The starting design was a nanobody of 112 residues that lay across two helices and the adjoining loops of an Asp23 family protein from Anoxybacillus, or possibly one domain of that protein. All structures and binding outcomes described here were computed, and none was measured. Residues are numbered sequentially along each chain, without an antibody numbering scheme.

Target: MRRYDAACATVATVVMMCLKERLEVVSEESTVDVQFRGLDRCTVTIALVMKSSAPVVSVCKEVQKEIVEEIRILTPFIVEHVHLIVKKLILEKTNA

Starting nanobody: EVQLVESGGGLVQAGGSLRLSCVASGISIGDNFLAWYRQPPGNERDWVATIVRGHGFYADSVKGRFTVSRDNAKNTLYLQMNSLEPEDTATYYCWDFEYDIWGQGTLVTVSS

Predicted complex (target, then binder):
């Protein structure tokens, strides 16, 4: 057990909260990895699953900004980088 | 001198509840990043819950069943554990990130 396990888990939880707010993201199929450098600096790497109709680039930019802001507000940690990898686009069912 | 002391563990039947306490001395816990971990028999310590700046965060395995809180007047961190399962059996530890100190642990045994 390492000193940063709770810190990583807490940051990952905040990140998942951000992802769950996005209709374009399939958060239950997305994964989050958090790595700390030093005492309070972290890098977040996200493998996103998104809906095929999503405007990928703009949603990813918005998600990155939201994640940095929420971690700054909710925790004492500083996010150095948010790496987003779009792992998969899935076909959505259309119910108009 | 800075200490964290856990208490409140014991034997409880599945479906039962316990409230753990972690009393700090030599420091004020304030808005510190405080966490609960647990170490099941024969396993490594796992993160359970965090409280920081008035917000609680939880491992998926305990979400909805456990609640972390603090009482700054008593300089105490709490873990309310409801709907306990045999898999919750572990020694529970509190940890303060700012001081990097651990308590001695309190044993929780959940019988089926």
């Amino acid at each position: 057990m390492r000193r940063y396990d709770a810190a990583c888990a807490t940051v990952a939880t905040v990140v998942m909260m951000c992802l769950k707010e996005r209709l374009e993201v399939v958060s239950e199929e997305s994964t989050v990895d958090v790595q700390f450098r030093g005492l309070d600096r972290c890098t977040v790497t996200i493998a996103l699953v998104m809906k095929s109709s999503a405007p990928v680039v703009s949603v990813c930019k918005e998600v990155q900004k939201e994640i940095v802001e929420e971690i700054r507000i909710l925790t004492p940690f500083i996010v150095e980088h948010v790496h987003l990898i779009v792992k998969k686009l899935i076909l959505e069912k259309t119910n108009a | 001198e800075v200490q964290l002391v856990e208490s409140g563990g014991g034997l409880v039947q599945a479906g039962g509840s316990l409230r753990l306490s972690c009393v700090a001395s030599g420091i004020s816990i304030g808005d510190n990043f405080l966490a609960w971990y647990r170490q099941p028999p024969g396993n490594e310590r796992d993160w359970v819950a965090t409280i920081v700046r008035g917000h609680g965060f939880y491992a998926d395995s305990v979400k909805g069943r456990f609640t972390v809180s603090r009482d700054n007047a008593k300089n105490t961190l709490y873990l309310q554990m409801n709907s306990l399962e045999p898999e919750d059996t572990a020694t529970y530890y509190c940890w303060d990130f700012e001081y990097d100190i651990w308590g001695q642990g309190t044993l929780v045994t959940v019988s089926s």

The nanobody's Phe33, Tyr37, Trp47, Thr50 and Phe57 gathered along the target helix running through Ala6 to Val14, with Thr50 hydrogen-bonded to the target's Thr10. From CDR2, Arg53 and His55 reached the target's Arg72 to Thr75, where another helix gives way to a loop. CDR3 met the target's N-terminal segment through Trp95, Phe97 and Asp100. Each mutant was compared with its parent, the best design up to that point, and every mutation was in the nanobody.

Phe33Leu altered a CDR1 residue whose ring rested against the target's Ala6, Ala7, Thr10 and Phe77. The predicted hold on the target was looser. Leucine kept only the contact with Phe77, although the nanobody's Trp95 now reached Ala6. The smaller side chain apparently could not bridge helix and loop as the ring had.

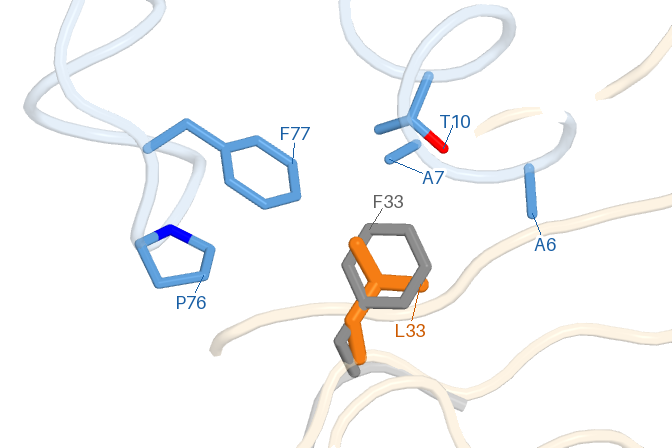
Phe33Leu near the target's Ala6, Ala7, Thr10 and Phe77, with the old side chain in gray, the new one in orange and target residues in blue. Here and below, any dashes link polar atoms that lie close in one sampled model; a bond that most other predictions lack is treated as absent in the text.

His55Ile replaced a CDR2 imidazole that leaned on the target's Leu74. The prediction made it a likely setback. Isoleucine only grazed Leu74, and while the nanobody's Phe33 gained the target's Pro76, its Thr50, Phe57 and Phe97 each lost some packing. Greater hydrophobicity was not enough, perhaps because the branched chain fitted less well than the flat ring.

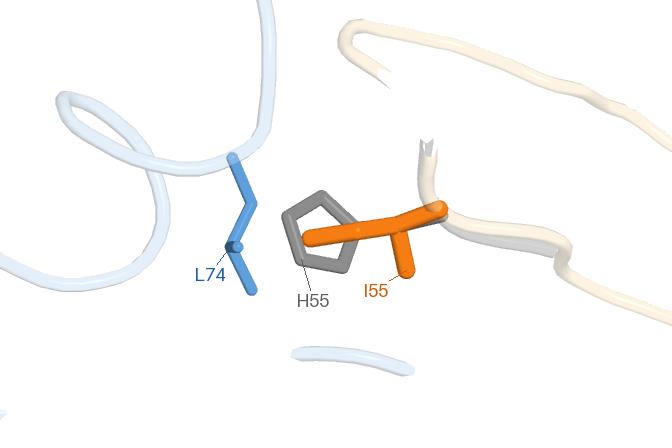
His55Ile beside the target's Leu74.

Phe97Val changed a CDR3 residue that lay against the target's Arg3, Tyr4 and Phe77 and made a backbone hydrogen bond to Arg3. This mutant was predicted to bind far more weakly, and it could not be placed reliably on the target. Valine, short and branched close to the backbone, probably lacked the reach for this site.

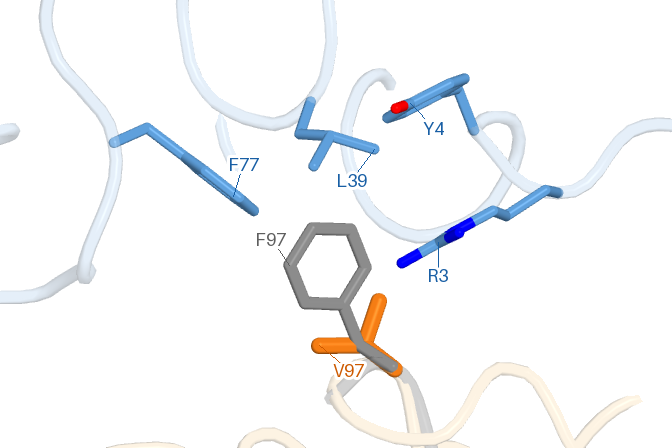
Phe97Val, overlaid on the parent's pose, with the target's Arg3, Tyr4, Leu39 and Phe77.

Phe97Leu removed the same ring from among Arg3, Tyr4 and Phe77. The computed hold was tighter, and this mutant became the parent. Leucine stayed against Tyr4 and Phe77 but gave up Arg3, hydrogen bond included. The contacts alone did not explain the gain, though leucine may have offered the reach that valine lacked while fitting more easily than phenylalanine.

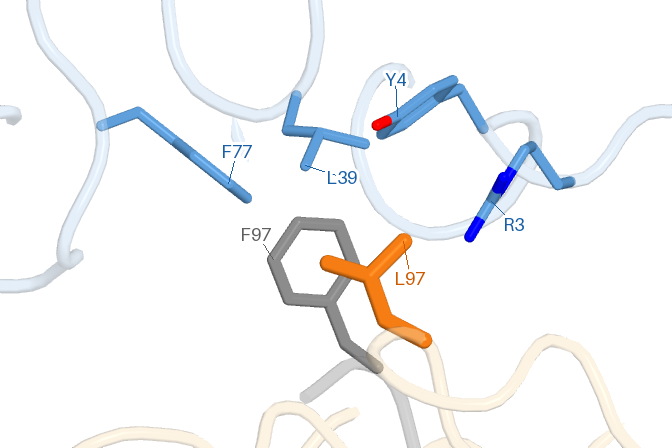
Phe97Leu with the target's Arg3, Tyr4, Leu39 and Phe77.

Arg53Lys/Phe57Leu/Glu98Asn altered both CDR2 and CDR3. In the new parent, Arg53 hydrogen-bonded to the backbone of the target's Arg72 and Thr75 and lay along Thr75 and Pro76. Phe57 covered the target's Thr10, Val14 and Leu74, and Glu98 had no consistent partner. The combination was predicted to be a large setback, with no dependable binding mode. Lysine has fewer hydrogen-bond donors than arginine and leucine less surface than phenylalanine, but the loss could not be assigned to any one mutation.

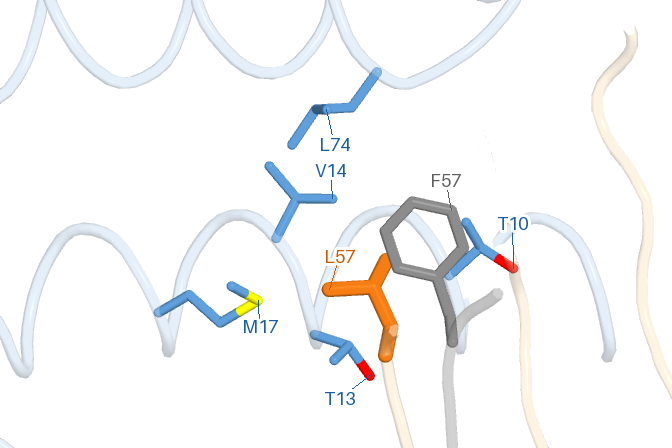
Phe57Leu near the target's Thr10, Thr13, Val14, Met17 and Leu74.

Phe57Ala cut the ring over the target's Thr10, Val14 and Leu74 back to a methyl group. Predicted binding was much weaker, and the nanobody's position became uncertain. Alanine was presumably too short to cover the helix surface around Thr10 and Val14.

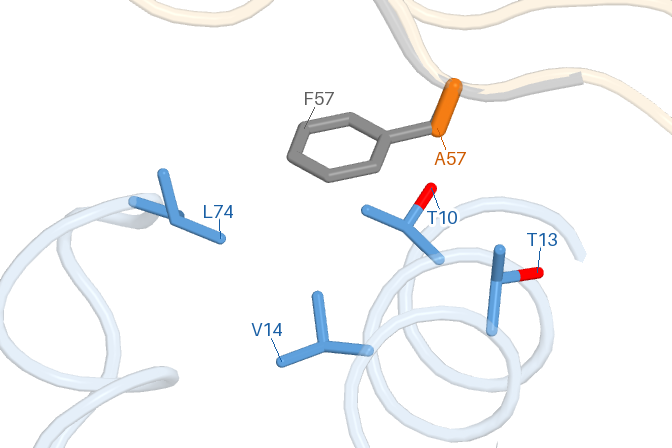
Phe57Ala, overlaid on the parent's pose, with the target's Thr10, Thr13, Val14 and Leu74.

Ala35Thr/Thr50Val/Tyr58Asp involved residues facing that same helix. Ala35 and Tyr58 only brushed the target's Ala6 and Thr13, respectively, whereas Thr50 both touched and hydrogen-bonded to Thr10. The modelled hold was far looser, and no convincing complex emerged. Valine resembles threonine in shape but lacks its hydroxyl, so a lost hydrogen bond was one plausible cause. Added bulk at position 35 or new charge at 58 could also have been responsible.

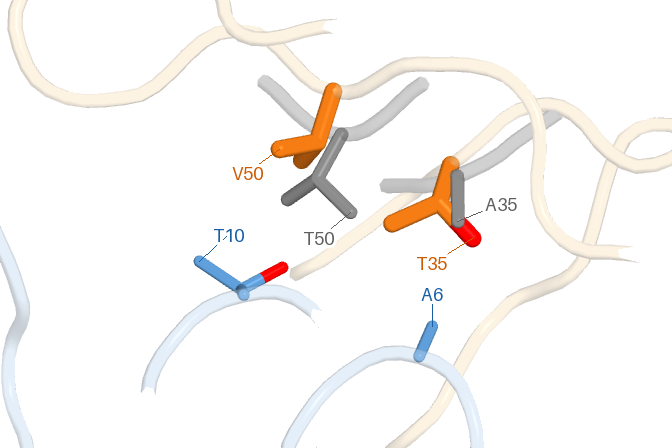
Thr50Val and Ala35Thr, overlaid on the parent's pose, with the target's Ala6 and Thr10.

Phe33Val returned to the ring that spanned the target's Ala6, Ala7, Thr10 and Phe77. The calculation pointed to a major setback and left the binding mode unresolved. Valine is shorter still than leucine and probably left much of the space between helix and loop empty.

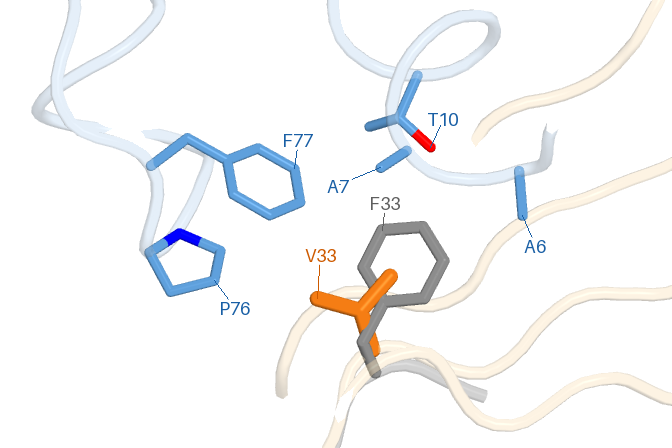
Phe33Val near the target's Ala6, Ala7, Thr10, Pro76 and Phe77.

Phe57Gly removed the whole side chain that met the target's Thr10, Val14 and Leu74. Binding was expected to be far weaker, with no well-defined placement. As with alanine, the likely cost was uncovered helix surface, and glycine may also have made CDR2 more flexible.

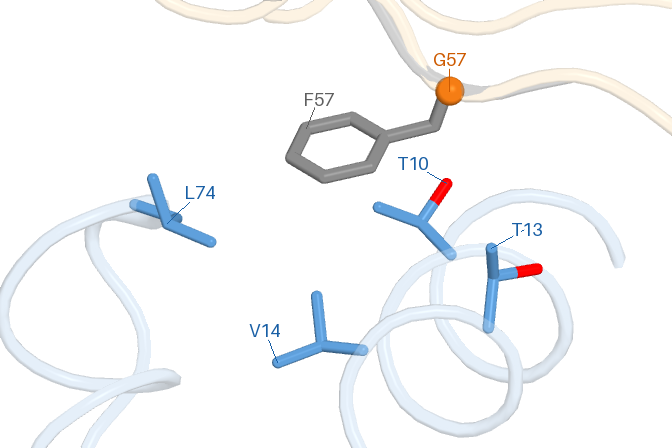
Phe57Gly, overlaid on the parent's pose, with the target's Thr10, Thr13, Val14 and Leu74.

Glu98Asp shortened an acidic CDR3 side chain that made no lasting contact with the target. The predicted hold was neither appreciably tighter nor looser, and the parent was retained. Aspartate found no regular partner either, as might be expected when the same charge is kept at the margin of an interface.

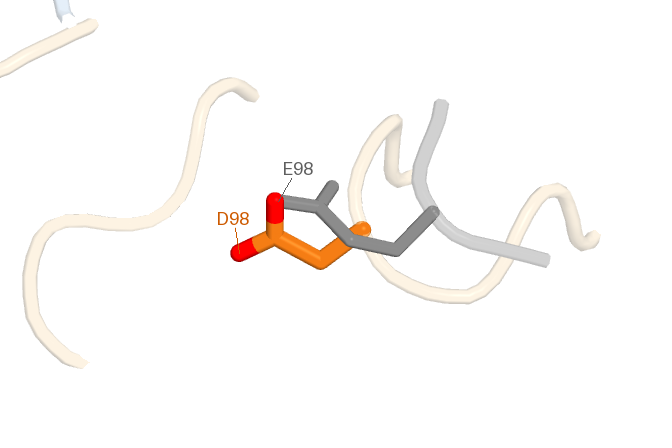
Glu98Asp, with no target residue near enough to be drawn.

Thr50Leu/Leu97Pro/Asp100Leu replaced the hydrogen-bond partner of the target's Thr10, the leucine against its Tyr4 and Phe77, and an aspartate that lay against its Arg3 in a salt bridge. This was likely a severe setback, according to a prediction that yielded no trustworthy complex. The leucines could not make the former side-chain polar bonds, and proline may have distorted CDR3, but these effects could not be separated.

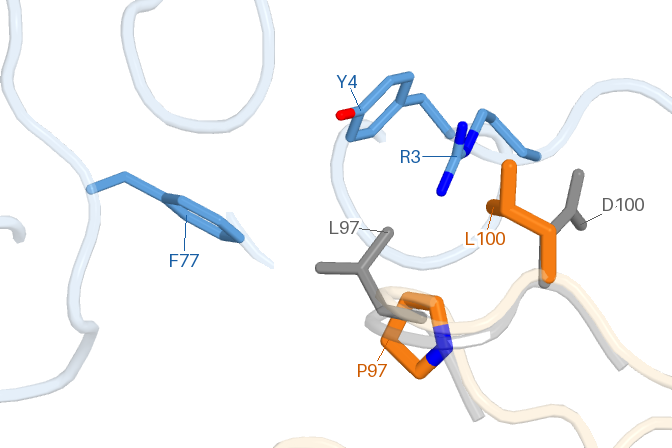
Leu97Pro and Asp100Leu, overlaid on the parent's pose, with the target's Arg3, Tyr4 and Phe77.

Val52Trp/Phe57Gln/Asp100Gln changed a CDR2 valine that touched the target's Pro76, the ring over its Thr10, Val14 and Leu74, and the salt-bridge partner of its Arg3. The mutant was predicted to bind more strongly and became the parent, carrying all three mutations forward along with Leu97.

Trp52 extended along the target's Leu74, Thr75 and Pro76. Gln57 kept Thr10 and Val14 but not Leu74, and Gln100 left Arg3 and merely skimmed Leu39. Elsewhere, the nanobody's Phe33 gained Pro76 and its His55 hydrogen-bonded to the backbone of Ile73, while its Arg53 lost the bonds to Arg72 and Thr75. The broad indole may have taken over coverage of Leu74, with glutamine long enough to cover the helix, although this mutant alone could not apportion the credit.

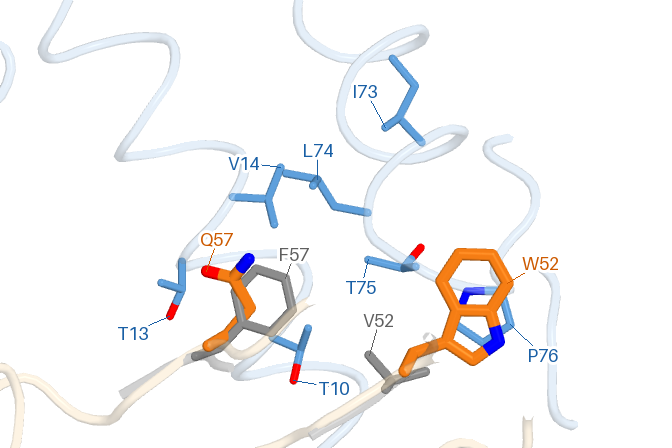
Phe57Gln and Val52Trp with the target's Thr10, Val14, Leu74, Thr75 and Pro76.

Trp52Ala took away the indole lying along the target's Leu74, Thr75 and Pro76. The computed hold was much looser, and the nanobody had no settled position. A methyl group could hardly have covered the same stretch of target.

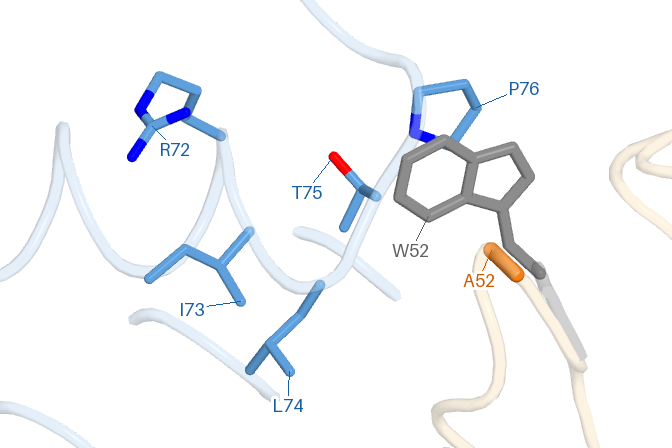
Trp52Ala, overlaid on the parent's pose, beside the target's Arg72 to Pro76.

Trp52Phe offered a smaller aromatic ring to the same Leu74, Thr75 and Pro76. It was predicted to be a large setback, and the placement was again unreliable. Aromatic character alone seemed insufficient, suggesting that the size or shape of the fused rings mattered.

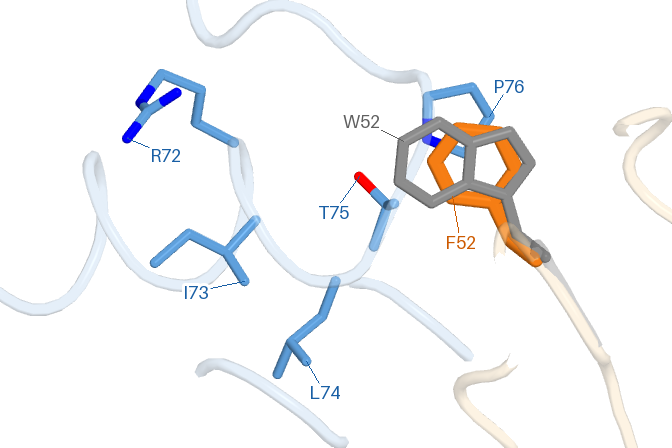
Trp52Phe, overlaid on the parent's pose, beside the target's Arg72 to Pro76.

Phe33Tyr added a hydroxyl to the ring now surrounded by the target's Ala6, Ala7, Thr10, Pro76 and Phe77. Modelled binding was far weaker, and no credible arrangement of the two proteins was found. The hydroxyl may have crowded this largely nonpolar site or been buried without a hydrogen-bond partner.

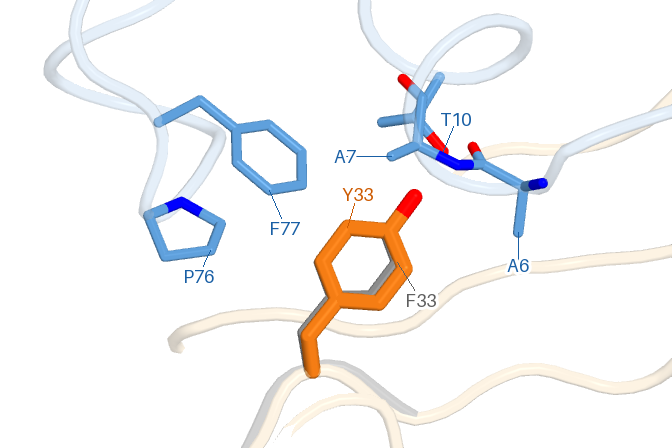
Phe33Tyr, overlaid on the parent's pose, among the target's Ala6, Ala7, Thr10, Pro76 and Phe77.

Phe33Leu was then made in the current parent, where the ring's contacts included Pro76 as well as Ala6, Ala7, Thr10 and Phe77. The expected hold was far looser, a larger loss than this mutation had caused in the starting design, and the binding mode was uncertain. The remodelled interface may have depended more heavily on the phenyl ring.

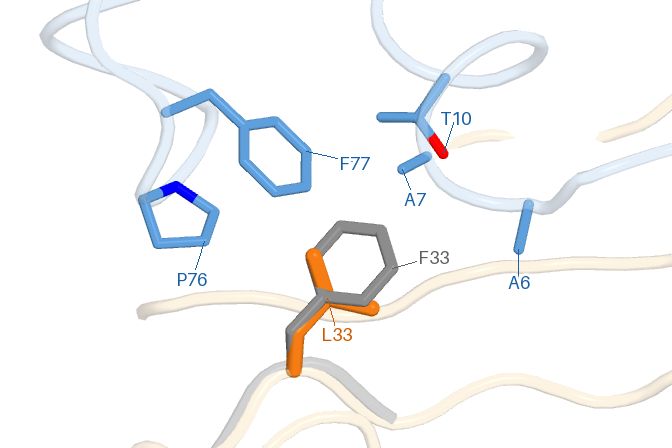
Phe33Leu, overlaid on the parent's pose, among the target's Ala6, Ala7, Thr10, Pro76 and Phe77.

Leu97Val shortened a side chain whose remaining partner was the target's Phe77. The prediction indicated a substantial setback. Valine maintained no contact with the target, supporting the earlier inference that position 97 needed enough length to reach Phe77.

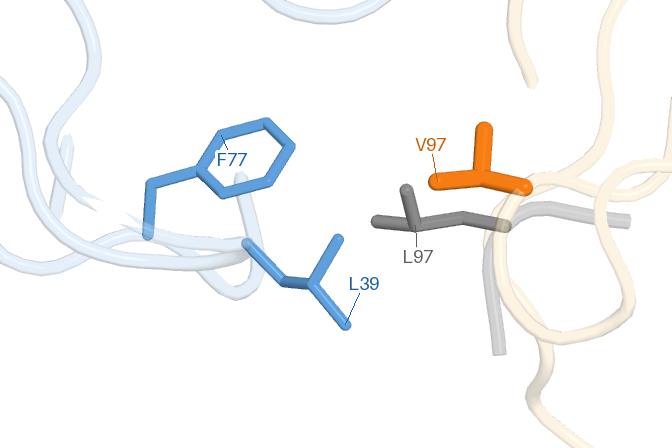
Leu97Val near the target's Leu39 and Phe77.

Trp52Val restored the original residue in place of the indole along the target's Leu74, Thr75 and Pro76, keeping Gln57 and Gln100. After this reversion, predicted binding was far weaker and the complex was poorly defined. Valine had been tolerated alongside Phe57 and Asp100, so the design with the glutamines appeared to depend on tryptophan, possibly because Gln57 no longer covered Leu74. Whether either glutamine helped in its own right remained unknown.

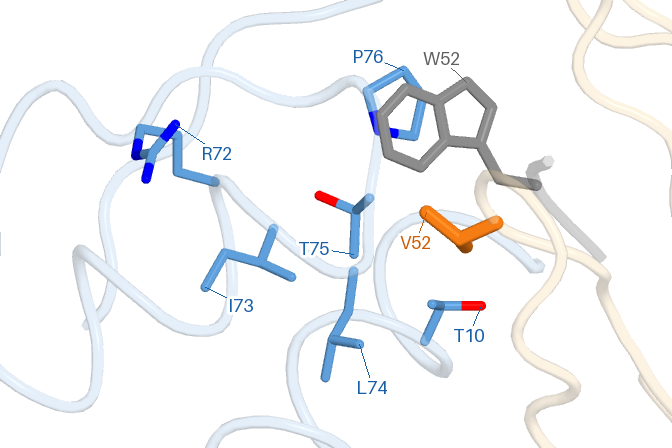
Trp52Val, overlaid on the parent's pose, with the target's Thr10 and Arg72 to Pro76.

The best design overall carried Val52Trp/Phe57Gln/Phe97Leu/Asp100Gln. It was predicted to bind far better than the starting nanobody, though confidence in its modelled interface was only moderate.

Final nanobody: EVQLVESGGGLVQAGGSLRLSCVASGISIGDNFLAWYRQPPGNERDWVATIWRGHGQYADSVKGRFTVSRDNAKNTLYLQMNSLEPEDTATYYCWDLEYQIWGQGTLVTVSS

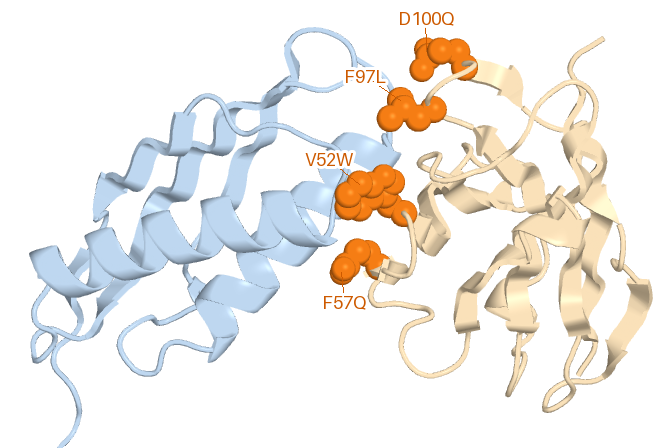
The final complex, with the target in pale blue, the nanobody in pale orange and the side chains that differ from the start as orange spheres.

The predictions favored a binder that joined the target's Ala6 to Val14 helix face with its Ile73 to Phe77 stretch. Between them they favored phenylalanine at nanobody position 33, where leucine, valine and tyrosine all fared worse. Along the target's Leu74 to Pro76, the final design called for tryptophan at 52, which alanine, valine and phenylalanine could not replace. At 55, histidine was preferred to isoleucine, and it ultimately bonded to the target's Ile73 backbone. Against the target's Phe77, leucine at 97 outperformed both phenylalanine and the shorter valine.

On the helix, position 57 appeared to need a side chain long enough to meet the target's Thr10 and Val14, either phenylalanine or, in the company of Trp52, glutamine. Alanine and glycine were strongly disfavored. The nanobody's Thr50 kept its hydrogen bond to Thr10 and was worth preserving, although it was only ever mutated in combination. Its Tyr37, Trp47 and Trp95 lay around the target's Ala6 but went untested. The salt bridge to the target's Arg3 and the bonds from the nanobody's Arg53 were absent from the best design, and position 98 accepted either acidic residue. Above all, the predictions argued against trimming the side chains that covered the helix and loop, or adding a hydroxyl to the ring between them.